Side-chain changes in a minibinder against a Nitrospirota DUF1844 protein

The site on this DUF1844 domain-containing protein from Nitrospirota posed a problem of mixed chemistry: a binder had to cover helices and loops in which nonpolar side chains lay among hydroxyls, charges and exposed backbone.

Target sequence: MAESDAAHQAPAFPVTFSSFVISLGSSSLMLMGEKLDPQQQAVPVNLPQAKEIIDLLSVLEEKTKGNLTSEEQTVLRDMLYALRMKYVSLSSGK

Starting 76-residue minibinder: SEEEEELWSELSPDERRFIIDLEAMYRIAKLAGPLSPETFEKILEEYSDYLSPAAKEFAERIFRAFKEVAERRAAQ

Predicted complex (target, then binder):
């Protein structure tokens, strides 16, 4: 292959607030039974750990209030909404 | 799918993590519905210089599925 992809062989992807939030959200989803890796089996459901991540994201929302771009706020708000809905559904036996 | 498994095999560990995170966004859109296609697209653009052609193709497939969900929701 040509050298056009040399930067993509570097190990460091940028970490942004949004990418951090999404990474935490994906971890919480997997702990709630979602299979996100096409080659890996779903991890065992662990609702207490999934909730711990949701609580962490809630702390981030409070601590960053007034200090996020509109894009960052949308990512965080939407992620929390969806995670909370899934958590409640699973914890209520639904 | 078989095509996604082939693309997946070509990805670096960092690219696989990125793809997993995009899949999470898609699953959020299917489950709860609030994430916009614009948010997804901006994240993909932000990382485009860090992605191999295989990673870009995988991400675009997820984005197409995301857009289909968003369009169905807007039509209801």

All structures and binding effects described here were computed, not measured. Each step altered the working design, the best binder so far, and was compared with it. Changes were discarded unless stated otherwise.

The first step combined Trp8Phe, Glu23Arg and Leu31Ile. In binder helix 1, Trp8 had rested on target Asp37, Pro38 and Gln39; in helix 2, Glu23 had touched target Leu36 and Leu31 had grazed target Lys86. Predicted binding was improved, and all three changes were kept. Phe8 retained the loop contacts, Arg23 hydrogen-bonded to the target backbone at Lys35 and Leu36, and Ile31 met target Ala82 and Lys86. Arginine can donate hydrogen bonds that glutamate cannot, a plausible benefit, although no change was isolated.

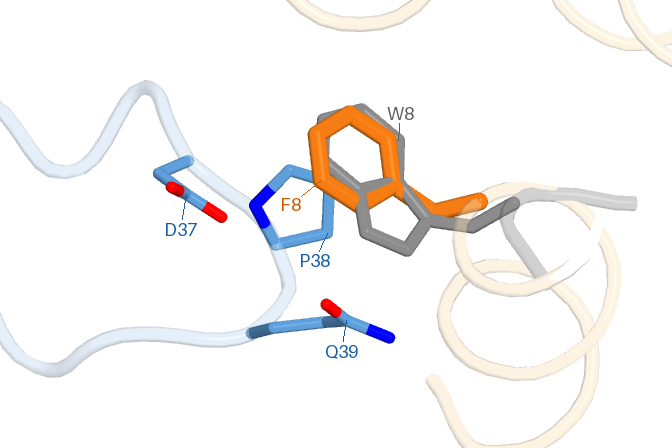
Trp8Phe is shown with the old side chain gray, the new one orange, and target Asp37, Pro38 and Gln39 blue. Dashes in these pictures mark polar contacts in a single prediction; the text counts only contacts that most of the models share.

Step 2 introduced Glu15Ser, Arg23Val and Phe58Met, whose original side chains had respectively skimmed Phe13, bonded to the loop backbone and touched Pro38 on the target. Predicted binding was far weaker. Val23 still touched target Leu36 but could not supply the hydrogen bonds, and Met58 made no lasting contact. Both losses probably loosened the hold on this loop.

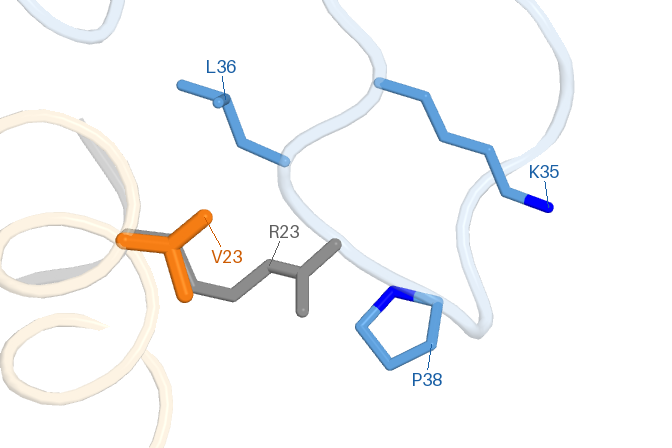
Arg23Val is shown beside target Lys35, Leu36 and Pro38.

Next came Phe8Ala, Ala32Val and Glu46Ile. Phe8 had covered target Asp37 to Gln39, Ala32 had met target Tyr81 and Ala82, and Glu46 had brushed target Thr16. The variant ranked worse. Ala8 lost target Asp37, Val32 exchanged target Ala82 for Asp78, and Ile46 reached target Pro14. Removing the ring may have cost more than the new contacts returned.

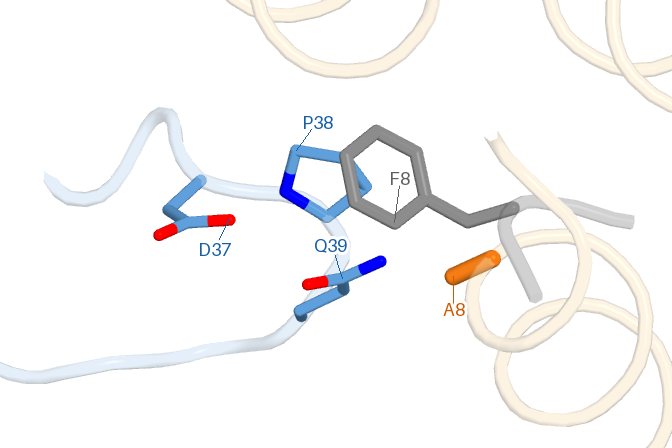
Phe8Ala is shown against target Asp37, Pro38 and Gln39.

Step 4 joined Phe8Tyr, beside target Pro38, with Tyr47Val and Tyr50Phe in helix 3. Both original tyrosines had lain against target Phe13 and Pro14. Predicted binding was reduced. Tyr8 gained a hydrogen bond to target Asp37, but Val47 lacked the one Tyr47 had made to the target Pro14 backbone, a possible source of the decline.

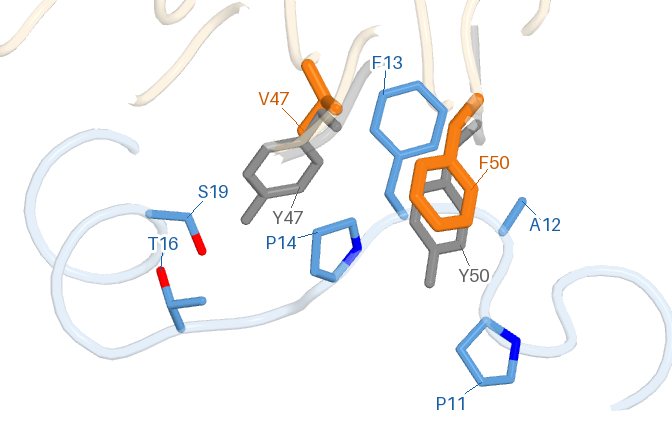
Tyr50Phe and Tyr47Val are shown with target Pro11 to Pro14, Thr16 and Ser19.

Step 5 comprised Glu4Asp, Asp21Asn and Ala32Ser. Glu4 had lacked a stable partner, Asp21 in helix 2 had touched target Ile22 and Ser23 while hydrogen-bonding to Ser26, and Ala32 had faced target Tyr81 and Ala82. The combination was expected to enhance affinity and became the working design. Asn21 bonded to both target serines, Ser32 kept the alanine's contacts, and Asp4 just reached target Pro38. An amide both donates and accepts hydrogen bonds, which may suit the paired hydroxyls, but its share of the gain was not established.

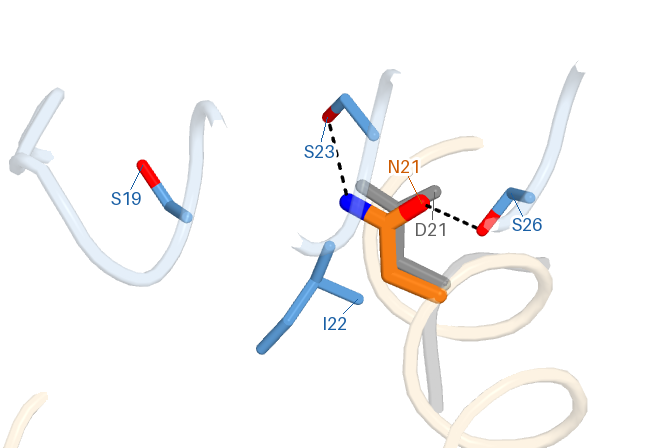
Asp21Asn is shown among target Ser19, Ile22, Ser23 and Ser26.

Ile20Arg, Asn21Asp and Phe58Leu followed. Ile20 had contacted target Leu36 and Asp37, Asn21 the target serines, and Phe58, in helix 4, target Pro38. This design ranked worse. Arg20 traded target Asp37 for Met30, Asp21 lost the bond to target Ser23, and Leu58 no longer held the proline. Any of these could have contributed.

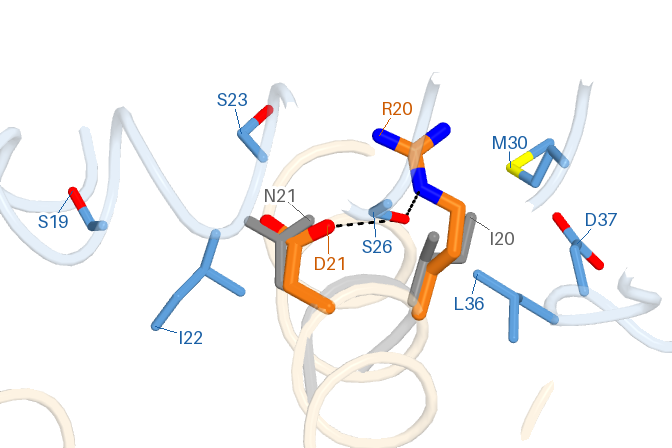
Ile20Arg and Asn21Asp are shown with target Ser23, Ser26, Met30, Leu36 and Asp37.

Step 7 made Phe8Ile, Arg23Phe and Tyr47Arg. Phe8 and Arg23 had engaged the target loop around Pro38, and Tyr47 the one around Phe13. Predicted binding was greatly reduced. The binder shifted, and positions 23 and 47 lost their hydrogen bonds to the target backbone, suggesting that attachment to both loops suffered together.

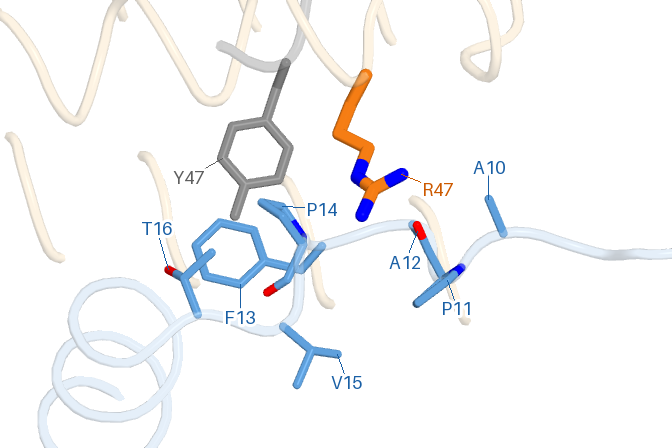
Tyr47Arg is shown along target Ala10 to Thr16.

In step 8, Asp4Glu, Phe18Tyr and Leu35Met replaced residues that had respectively grazed Pro38, touched Phe13 and touched Asp78 on the target. Predicted binding was weaker. Tyr18 kept its partner, Glu4 had none, and Met35 made only marginal contact. These small differences did not clearly explain the result.

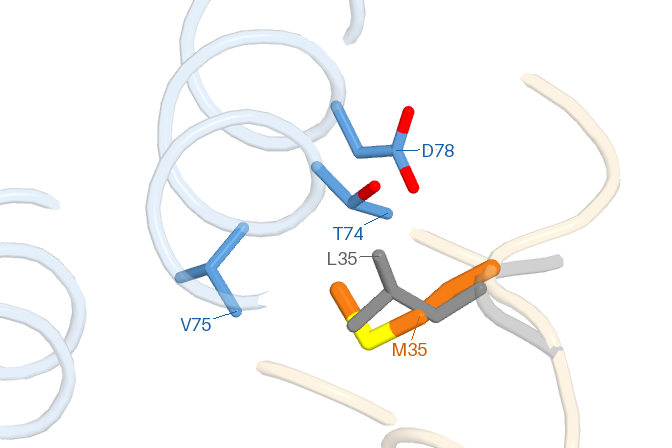
Leu35Met is shown near target Thr74, Val75 and Asp78.

Step 9 brought Phe8Thr, Met25Trp and Tyr50Trp, at positions that had covered target Asp37 to Gln39, Ile22, and Pro11 to Pro14, respectively. The design ranked far worse. Trp25 added target Val75 and Trp50 bonded to the target Ala12 backbone, but Thr8 left the interface, and binder Asn21 and Arg23 each lost hydrogen bonding. The missing ring or crowding by the tryptophans may have been responsible.

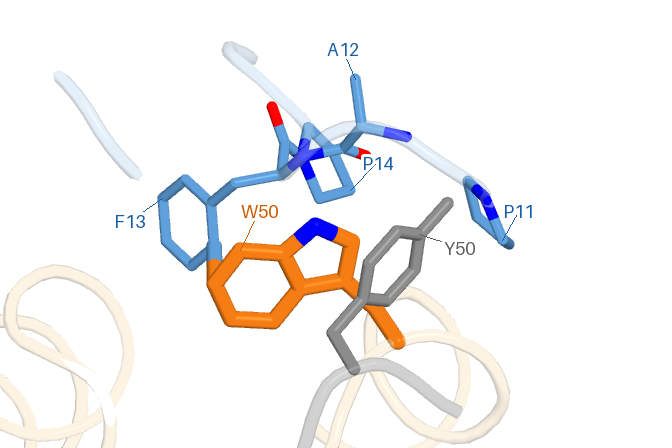
Tyr50Trp is shown beside target Pro11, Ala12, Phe13 and Pro14.

Tyr50Phe was then made alone, removing the hydroxyl from the ring that lay along target Pro11 to Pro14. Predicted binding was essentially unchanged. Phe50 retained all these neighbours except Pro11, so the hydroxyl appeared dispensable.

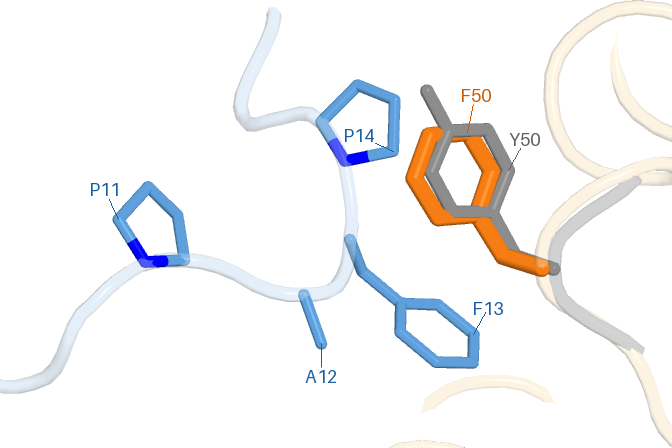
Tyr50Phe is shown against target Pro11 to Pro14.

Step 11, Leu35Val, shortened a binder loop residue that had leaned on target Asp78. It ranked about the same. Val35 preserved that contact, which apparently did not require the length of leucine.

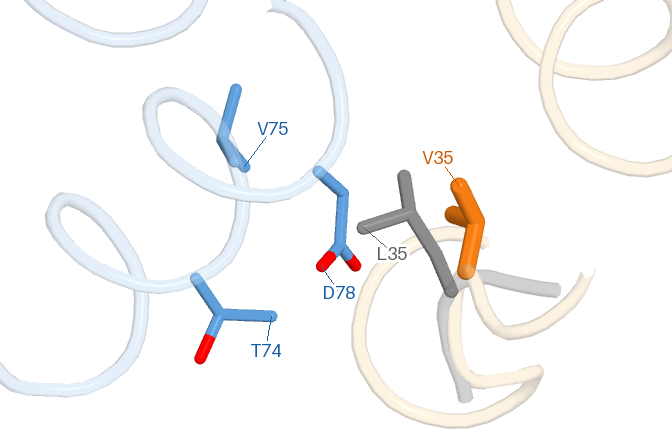
Leu35Val is shown with target Thr74, Val75 and Asp78.

Step 12, Arg27Asn, replaced the helix 2 residue that had formed a salt bridge with target Glu34. The change was expected to reduce affinity. Asn27 still hydrogen-bonded to the glutamate, but a short, neutral amide was probably a poor substitute for a long side chain of complementary charge.

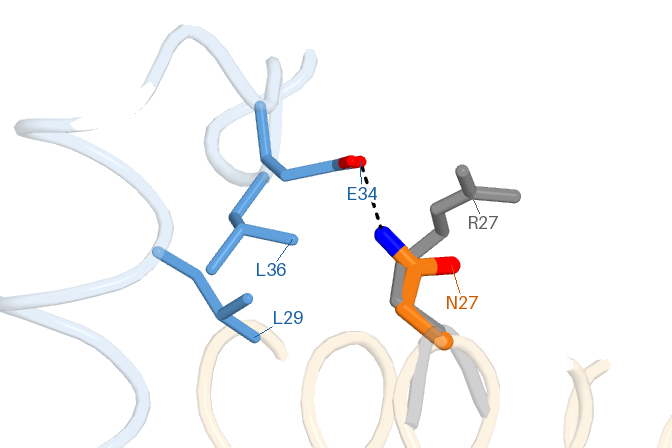
Arg27Asn is shown beside target Leu29, Glu34 and Leu36.

Step 13 combined Phe8Glu, Ile28Asp and Lys42Arg. Phe8 had covered the target Pro38 loop, Ile28 in helix 2 had sat against target Met79 and Ala82, and Lys42 had skimmed target Glu71. Predicted binding was much weaker. The binder could not be placed reliably, leaving its contacts unknown. Putting carboxylates against nonpolar surface, away from water, was a likely penalty.

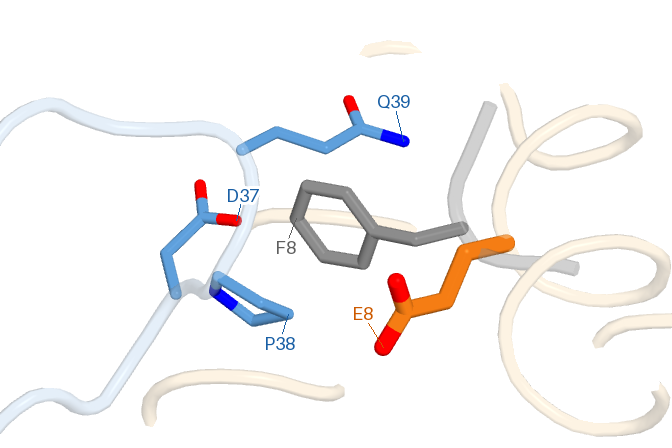
Phe8Glu is shown with target Asp37, Pro38 and Gln39.

Asp14Tyr, Arg16Ile and Tyr50Phe came next. Asp14 and Tyr50 had both touched target Phe13, while Arg16 had lightly met target Gln39. The variant ranked far worse. Both new rings still contacted Phe13 and Ile16 stayed peripheral, so the contacts offered little explanation. Since Tyr50Phe alone had been neutral, the two helix 2 changes were the likelier cause.

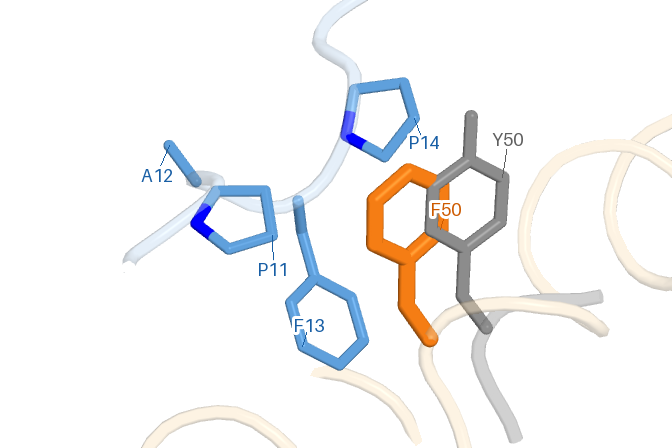
Tyr50Phe is shown alongside target Pro11, Ala12, Phe13 and Pro14.

Step 15 made Ser9Gly, Ile20Arg and Leu35Ile. Ser9 had brushed target Gln39, Ile20 had touched target Leu36 and Asp37, and Leu35 had met target Asp78. Predicted binding was reduced. Arg20 formed a salt bridge with target Asp37, but Ile35 scarcely reached its partner and binder Arg23 lost target Pro38. Poorer packing, or a helix loosened by glycine, may have outweighed the new charge pair.

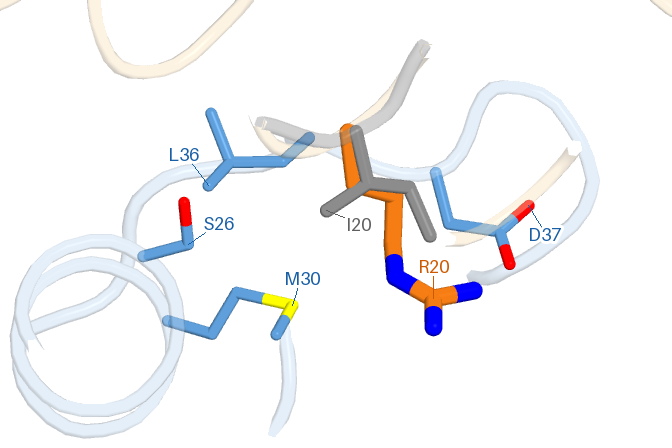
Ile20Arg is shown among target Ser26, Met30, Leu36 and Asp37.

In step 16, Lys42Arg alone altered a helix 3 residue at the edge of contact with target Glu71. Predicted binding was about unchanged. Arg42 made a salt bridge to that glutamate, perhaps too exposed to water to add much.

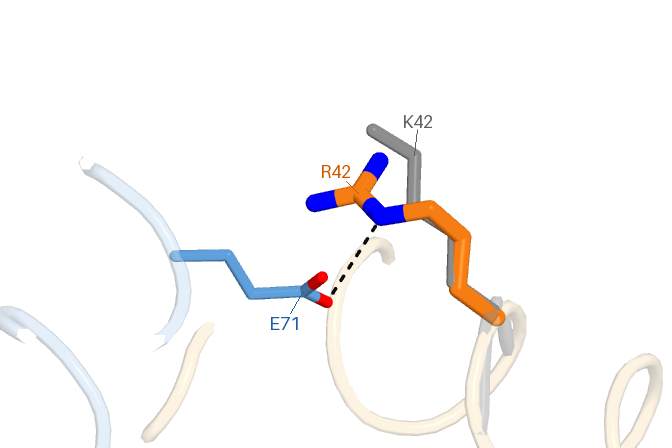
Lys42Arg is shown opposite target Glu71.

Step 17 introduced Phe8Ile, Arg23Val and Ile28Lys. The first two positions had held the target Pro38 loop, and Ile28 had contacted target Met79 and Ala82. These changes were expected to reduce affinity sharply. No dependable binding arrangement emerged. A charge at position 28 was again suspect, although the loss of Phe8 and Arg23 prevented attribution.

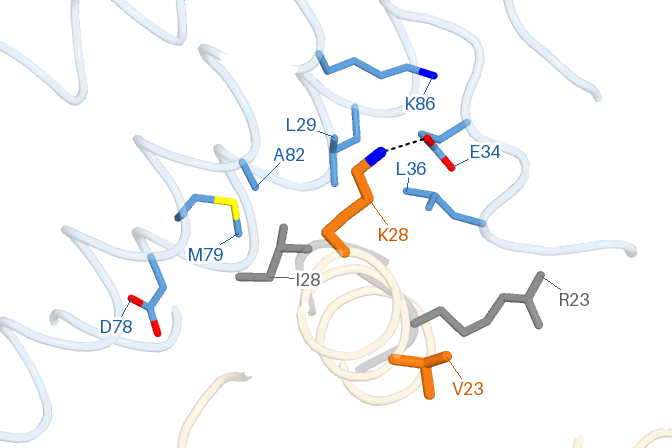
Ile28Lys and Arg23Val are shown with target Leu29, Leu36, Met79 and Ala82.

Step 18, Pro34Gly, replaced a binder loop residue that had only grazed target Asp78. Predicted binding was stronger, and the change was kept. Gly34 itself remained marginal, but binder Leu35 now touched target Val75 and hydrogen-bonded through its backbone to target Asp78. Removing the proline ring probably freed the loop to settle against the target helix.

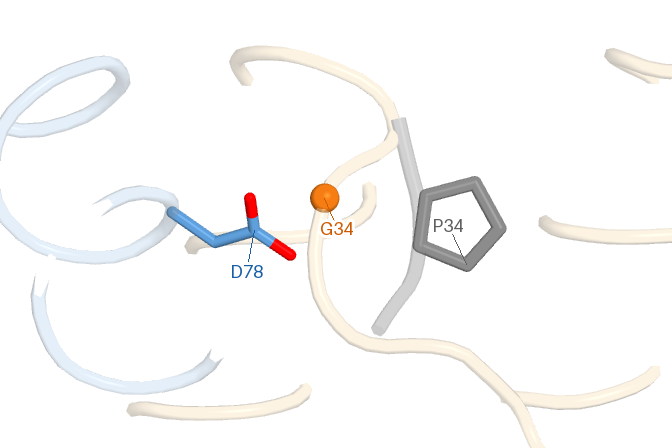
Pro34Gly is shown near target Asp78.

The best design overall carried Glu4Asp, Trp8Phe, Asp21Asn, Glu23Arg, Leu31Ile, Ala32Ser and Pro34Gly. It ranked far better than the starting design, and its interface was modelled with confidence.

Final sequence: SEEDEELFSELSPDERRFIINLRAMYRIAKISGGLSPETFEKILEEYSDYLSPAAKEFAERIFRAFKEVAERRAAQ

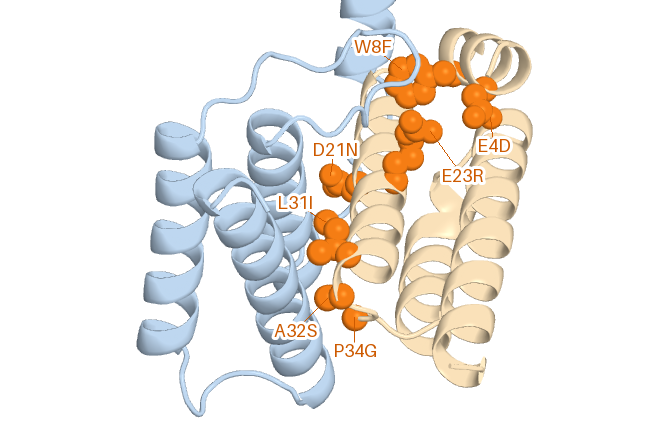
The final complex is shown with the target pale blue, the binder pale orange and side chains that differ from the start as orange spheres.

The predictions favored a binder that held both target loops and the helical face. At the target loop spanning Glu34 to Gln39, this meant phenylalanines at binder positions 8 and 58, isoleucine at 20, a backbone-bonding arginine at 23 and a salt-bridging arginine at 27. Around target Phe13, it meant aromatic rings at 18, 47 and 50, with a hydrogen-bonding tyrosine at 47 but no need for a hydroxyl at 50. Against the target helices, it meant an amide at 21, nonpolar side chains at 25, 28 and 31, and a flexible glycine at 34 followed by leucine. Only the preferences for Arg27 and Gly34 were isolated by single changes; the rest were inferred from contacts and combinations. The predictions disfavored designs with a charge at 28, arginine at 20, a nonaromatic residue at 8 or a nonpolar one at 23, and an added salt bridge did not by itself ensure stronger predicted binding.